# Tuning a nanobody against a BrnT family toxin

A glutamate on a strand of the target, a bacterial BrnT family toxin, does double duty: its backbone pairs with the starting nanobody's CDR3, while its side chain forms a salt bridge with CDR2. All structures and outcomes here are computed, and none has been tested experimentally.

Target: MEFEWDEEKNTANQRKHQISFEEATEVFCYPTHETVDSRLEYGEERFIVIGRNSKMLILTVVYTEREARIRIISARRANKQEERLYYEYCTQTY

Starting nanobody: EVQLVESGGGVVQPGGSLRLSCAASGFILSSHDSYWYRQAAGIERELIASINRWGMIMYVDSVKGRFTISRDNSENTMYLQMNSLRAEDTGLYYCATDYWEGRSTRLVWGQGTLVTVSS

The two are predicted to dock like this:
């Protein structure tokens, strides 16, 4: 599995959210809650992932697939509601 | 319709081995992210191993080197080979899959299979 991104967007993401796209790739090694992102109409589907890294930080990552590559578009720390959702998702506390 | 069924649990002595199976029906297992969890009495379920749709594998430290996750696409079945079993490995073992349902994922769970490690 290969990751890609626009490096200018990665730099901007780090300034805005203090998360690099390199760090964000770890979420794909752990359980992911995903939804289809319907906020954009460019003909390319995007996905919103709530996931974790190895340090137990919960992240929200937006990505798309291009020719068997994962293109990361944005990444940030999950808010408190997203963290609760992820915890419940992973432990089946319903 | 969509189902996961675990099997292979049992009673085993410390140092022994067991192979757990997780058979999927109603969907193609290899197209999804799949997990093994375990639950000891009085504790929340804990993730112990994963294999995602791209074949990336993760183990938690407590099982690394002793457990092996694998998948047989022709049988639509995931496996957990457990070696060098210890008393602390006792618990209910569940398989789970991130399953797309409409525009989001949900976890699909099996019913669990009991592993007891005792002398």
């Amino acid at each position: 599995m290969e990751f890609e991104w626009d490096e200018e967007k990665n730099t901007a993401n780090q300034r805005k959210h203090q998360i690099s796209f390199e760090e964000a790739t770890e979420v794909f090694c752990y359980p992911t809650h995903e939804t289809v992102d319907s906020r954009l109409e460019y003909g390319e589907e995007r996905f919103i992932v709530i996931g974790r890294n190895s340090k137990m930080l919960i992240l929200t990552v937006v990505y798309t697939e291009r020719e068997a590559r994962i293109r990361i578009i944005s990444a940030r720390r999950a808010n408190k509601q997203e963290e609760r959702l992820y915890y419940e998702y992973c432990t089946q506390t319903y | 319709e969509v189902q996961l069924v675990e099997s292979g649990g049992g009673v085993v002595q410390p140092g022994g081995s067991l192979r757990l199976s997780c058979a999927a029906s109603g969907f193609i297992l290899s197209s999804h992210d799949s997990y093994w969890y375990r639950q000891a009495a009085g504790i929340e379920r804990e993730l112990i191993a994963s294999i995602n749709r791209w074949g990336m594998i993760m183990y938690v430290d407590s099982v690394k080197g002793r457990f092996t996750i694998s998948r047989d696409n022709s049988e639509n079945t995931m496996y957990l080979q457990m070696n060098s079993l210890r008393a602390e490995d006792t618990g209910l073992y569940y398989c789970a899959t991130d399953y797309w349902e409409g525009r989001s994922t949900r976890l699909v769970w099996g019913q669990g299979t009991l592993v007891t490690v005792s002398s």

Numbering is sequential along each chain, not by an antibody scheme. Every replacement is made in the reference, the best nanobody so far.

## Trial 1: N52Y + D98N

In predicted binding, N52Y + D98N is a step backward from the starting design. In CDR2, Y52 trades a hydrogen bond to the target's F28 backbone for packing on F28 and C29 and bonds to the C29 and Y30 backbones. In CDR3, N98 still bonds to target T32 and Y89 but stops packing against Y89. Neither replacement can be singled out.

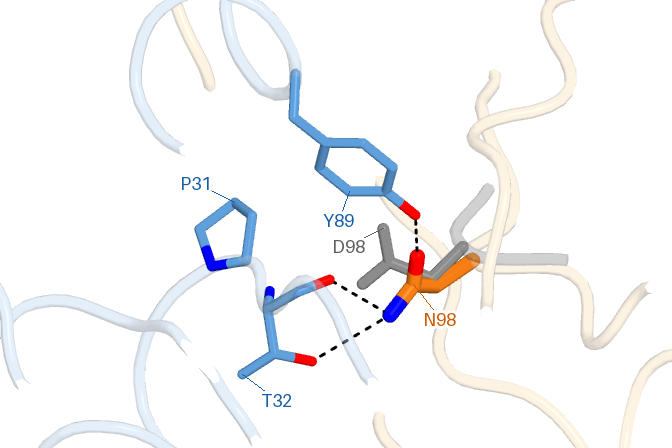
D98N beside target P31, T32 and Y89, with the old side chain gray, the new one orange and target residues blue. Each close-up shows one of several predicted models, with close polar atoms joined by dashes; the description keeps to bonds found in a majority of the models.

## Trial 2: S104T

As a result of S104T, predicted affinity increases, and this becomes the reference. The CDR3 serine rests against target T35, whereas threonine hydrogen-bonds to the E34 backbone. Its branched side chain suits extended chains and may steady the strand pairing, although contacts also shift elsewhere.

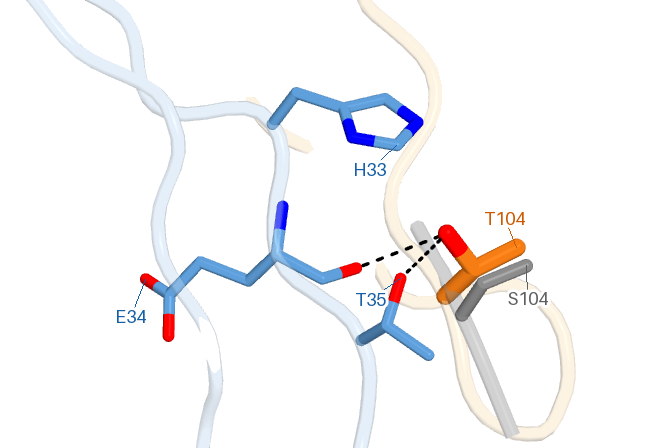
S104T beside target H33, E34 and T35.

## Trial 3: W100L + R103M

The W100L + R103M form is predicted to perform worse than the reference. In CDR3, M103 preserves arginine's backbone bond and packing with target V36. Leucine, however, finds no lasting contact where tryptophan covers target E34, V36 and F47, and binder T104 loses its bond. The missing ring is the likelier cause.

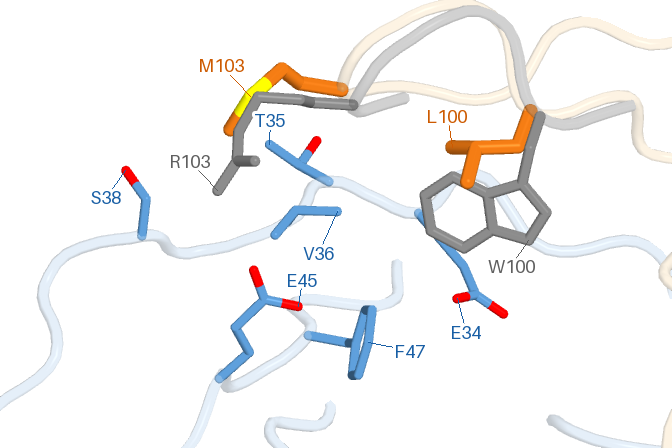
W100L and R103M near target E34, T35, V36 and F47.

## Trial 4: Y35M + W54P + L107W

Predicted affinity for Y35M + W54P + L107W is severely compromised, and the variant cannot be placed reliably. In the reference, CDR1's Y35 lies on target Y30 and P31, CDR2's W54 on a patch including F28, Y63 and I70, and CDR3's L107 on Y89 and C90. Disturbing any of this packing could be costly.

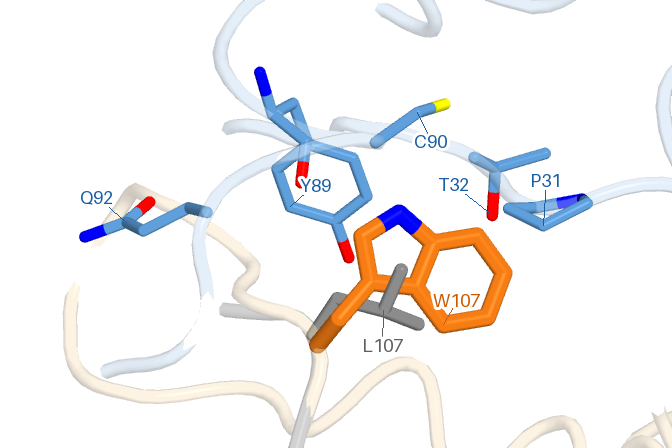
L107W, laid onto the earlier pose, near target Y89, C90 and Q92.

## Trial 5: R53K + W100S + T105S

For modelled binding, R53K + W100S + T105S is a long step backward, leaving no dependable complex. Binder R53 normally engages target E34 and Y63, W100 covers V36 and F47, and T105 bonds to the T32 and E34 backbones and Y89. The smaller substitutes probably offer too little surface and hydrogen bonding.

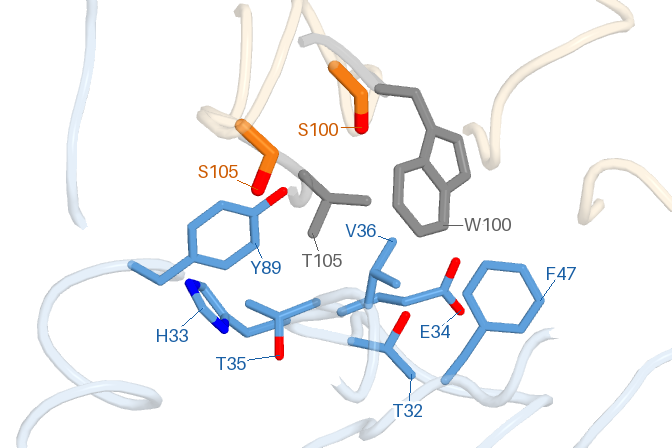
T105S and W100S with target T32 through V36, F47 and Y89.

## Trial 6: R106K

With R106K, expected affinity decreases. This CDR3 arginine only grazes target Y89 and Y94, and lysine keeps the charge and still brushes Y89. Binder Y35, W54 and M58 lose contacts farther away, but nothing local explains the drop.

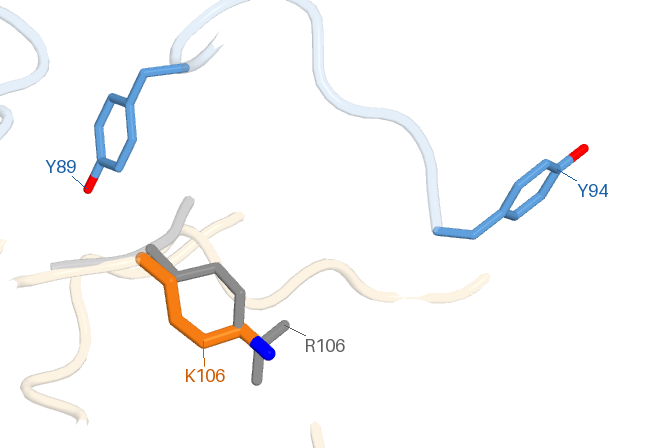
R106K beside target Y89 and Y94.

## Trial 7: M56W + T104Y

Against the target, M56W + T104Y is predicted to fare worse than the reference. In CDR2, W56 leaves target M1, keeps F3 and reaches T25 and C29, while binder R53 and W54 lose touch with target Y63. Y104 exchanges threonine's hydrogen bond for packing on target T35. The added bulk may displace better interactions.

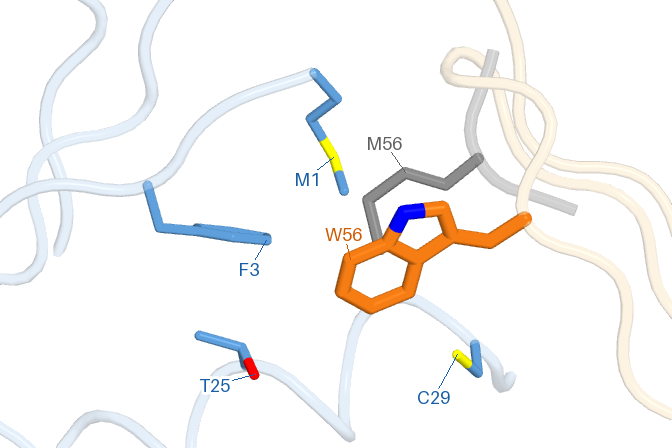
M56W among target M1, F3, T25 and C29.

## Trial 8: T104A + T105R

Computed affinity for T104A + T105R is badly compromised. R105 gains a salt bridge to target E34 and keeps the backbone pairing, but the threonines' side-chain bonds to the target backbone disappear. A new charge pair apparently cannot make up for those hydroxyls.

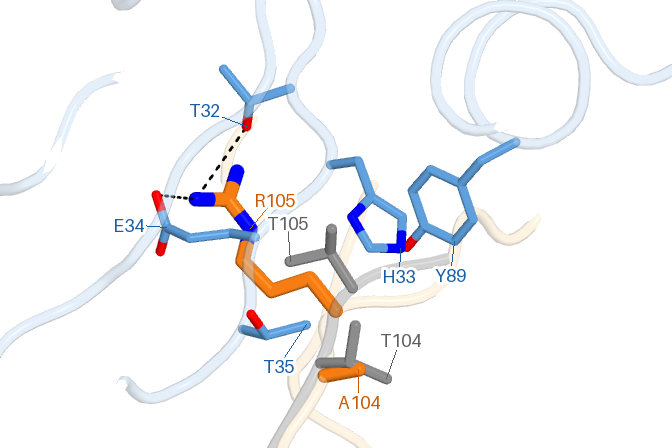
T104A and T105R along target T32 through T35 and Y89.

## Trial 9: S50R + N52L + R53P

In predicted binding, S50R + N52L + R53P is a major setback, with no trustworthy placement. It removes the CDR2 side chains that bond to the target's C29 and F28 backbones and to E34 and Y63. Arginine may also crowd the serine's space, and proline may distort the loop.

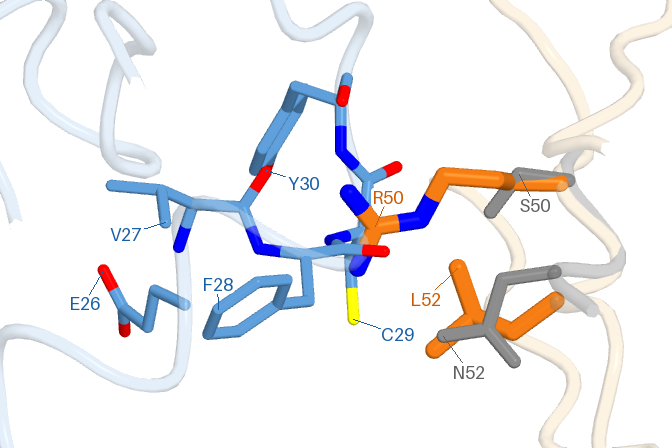
S50R and N52L, laid onto the earlier pose, beside target E26 through Y30.

## Trial 10: D33N + D98N

D33N + D98N raises predicted affinity, and both join S104T in the reference. CDR1's D33 puts a negative charge near target E34, whereas neutral N33 hydrogen-bonds to target T32. N98 retains only a bond to T32, and binder R53 moves its salt bridge from target E34 to E65. Relief of repulsion is plausible, though neither replacement is tested alone.

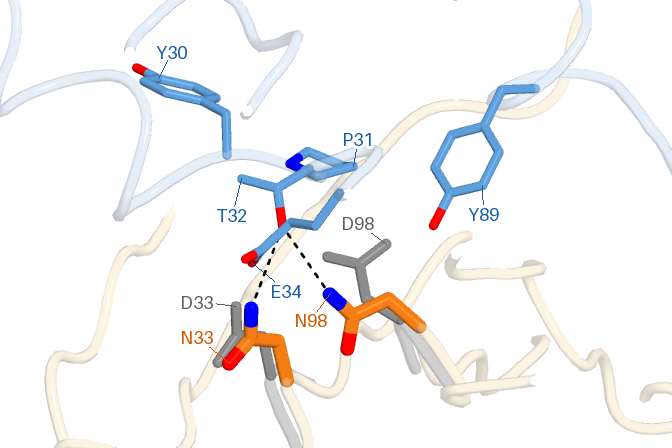
D33N and D98N near target T32, E34 and Y89.

## Trial 11: M56I

The M56I form is predicted to perform far worse than the reference. Packing at this CDR2 position moves from target F3 to M1, and framework W109 loses target T93. Isoleucine is shorter and stiffer than methionine, but these modest shifts hardly explain so large a loss.

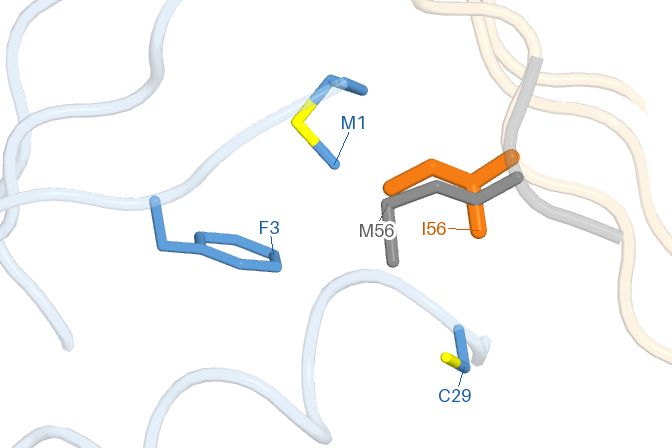
M56I beside target M1, F3 and C29.

## Trial 12: N98W

Expected affinity for N98W is heavily compromised, and no convincing complex emerges. The asparagine hydrogen-bonds to target T32, in a space probably too tight for an indole ring.

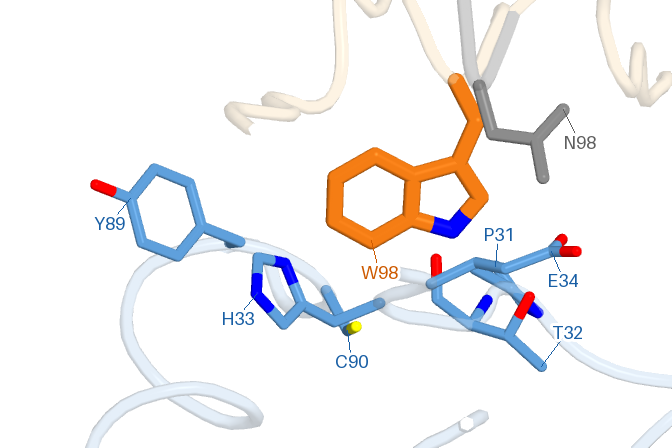
N98W with target P31 through E34, Y89 and C90.

## Trial 13: Y35E + R53H + T104E

In modelled binding, Y35E + R53H + T104E falls far behind the reference, and its placement is uncertain. The original side chains respectively pack on target P31, pair with E65 and bond to the E34 backbone. Adding acids while removing an arginine probably suits those target glutamates poorly.

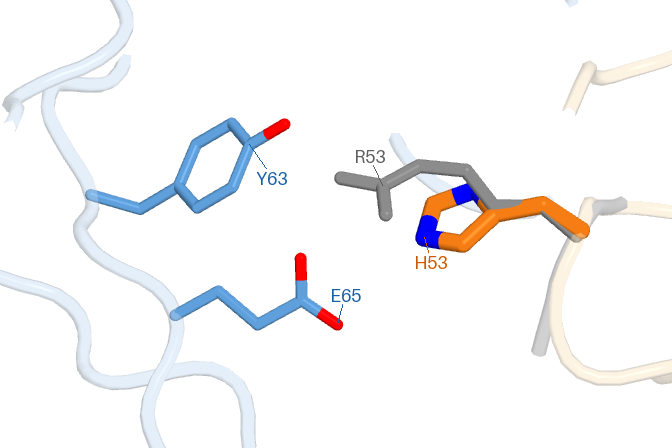
R53H, laid onto the earlier pose, beside target Y63 and E65.

## Trial 14: N52M + M56I + N98S

As a result of N52M + M56I + N98S, predicted affinity increases, and all three enter the reference. M52 gives up a hydrogen bond to pack on target F28 and C29, which I56 also touches, along with M1. S98 bonds to the target's T32 backbone and Y89. Since M56I alone does badly, context matters: perhaps M52 and I56 form a joint hydrophobic surface, or the other replacements outweigh isoleucine's cost.

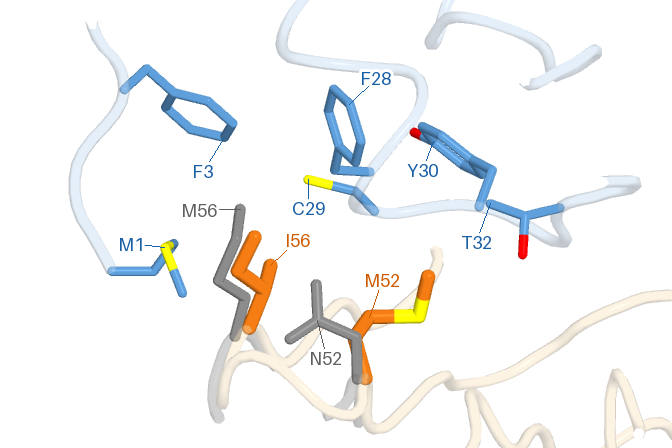
N52M and M56I near target M1, F3, F28 and C29.

## Trial 15: S98H + R106K + L107Q

The S98H + R106K + L107Q form is predicted to do far worse than the reference, and yields no reliable arrangement. Histidine may crowd serine's place by target T32 and Y89, while polar glutamine replaces leucine against Y89 and C90. R106K, unfavorable alone earlier, may contribute.

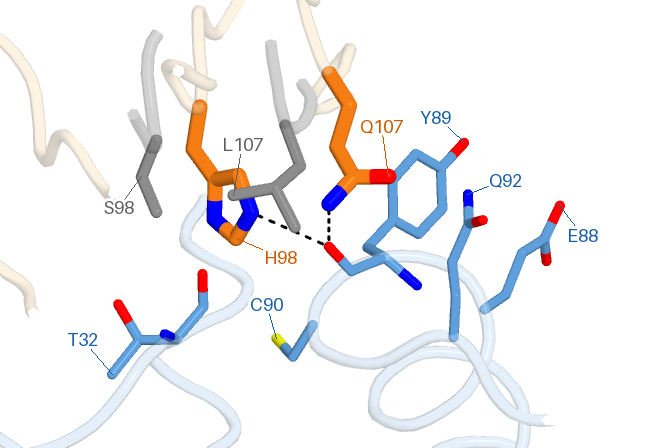
S98H and L107Q with target T32, Y89 and C90.

## Trial 16: R53N

Predicted affinity for R53N is severely compromised, with no credible docked position. This CDR2 arginine hydrogen-bonds to target Y63 and forms a salt bridge with E65. Asparagine lacks both its reach and its charge, which probably explains the loss.

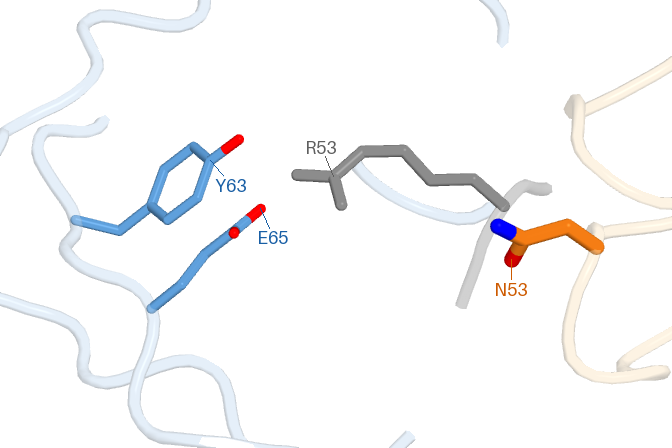
R53N with target Y63 and E65.

## What this target wants

The best design carries D33N + N52M + M56I + D98S + S104T and is predicted to bind far better than the start, with a confidently modelled interface.

Final nanobody: EVQLVESGGGVVQPGGSLRLSCAASGFILSSHNSYWYRQAAGIERELIASIMRWGIIMYVDSVKGRFTISRDNSENTMYLQMNSLRAEDTGLYYCATSYWEGRTTRLVWGQGTLVTVSS

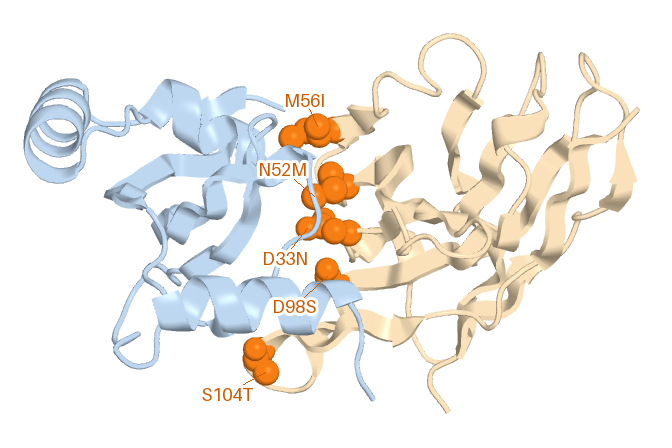
The final complex, with the target pale blue, the binder pale orange and side chains that differ from the start as orange spheres.

The predictions favor a CDR3 whose backbone pairs with target E34 and V36, with threonines at 104 and 105 adding hydrogen bonds and W100 covering the strand and target F47. Near target T32, they favor a neutral amide at binder position 33 and a small polar residue at 98.

In CDR2, they favor long, positive R53 beside target Y63 and E65, and hydrophobic M52, W54 and I56 around target F28, with isoleucine favored only alongside M52 and S98. Binder Y35, S50 and L107 complete the surface, though their individual importance is untested.

They disfavor bulk at binder positions 98 and 104, acids near the target's glutamates, loss of the interface tryptophans or threonine hydroxyls, and even the conservative R106K.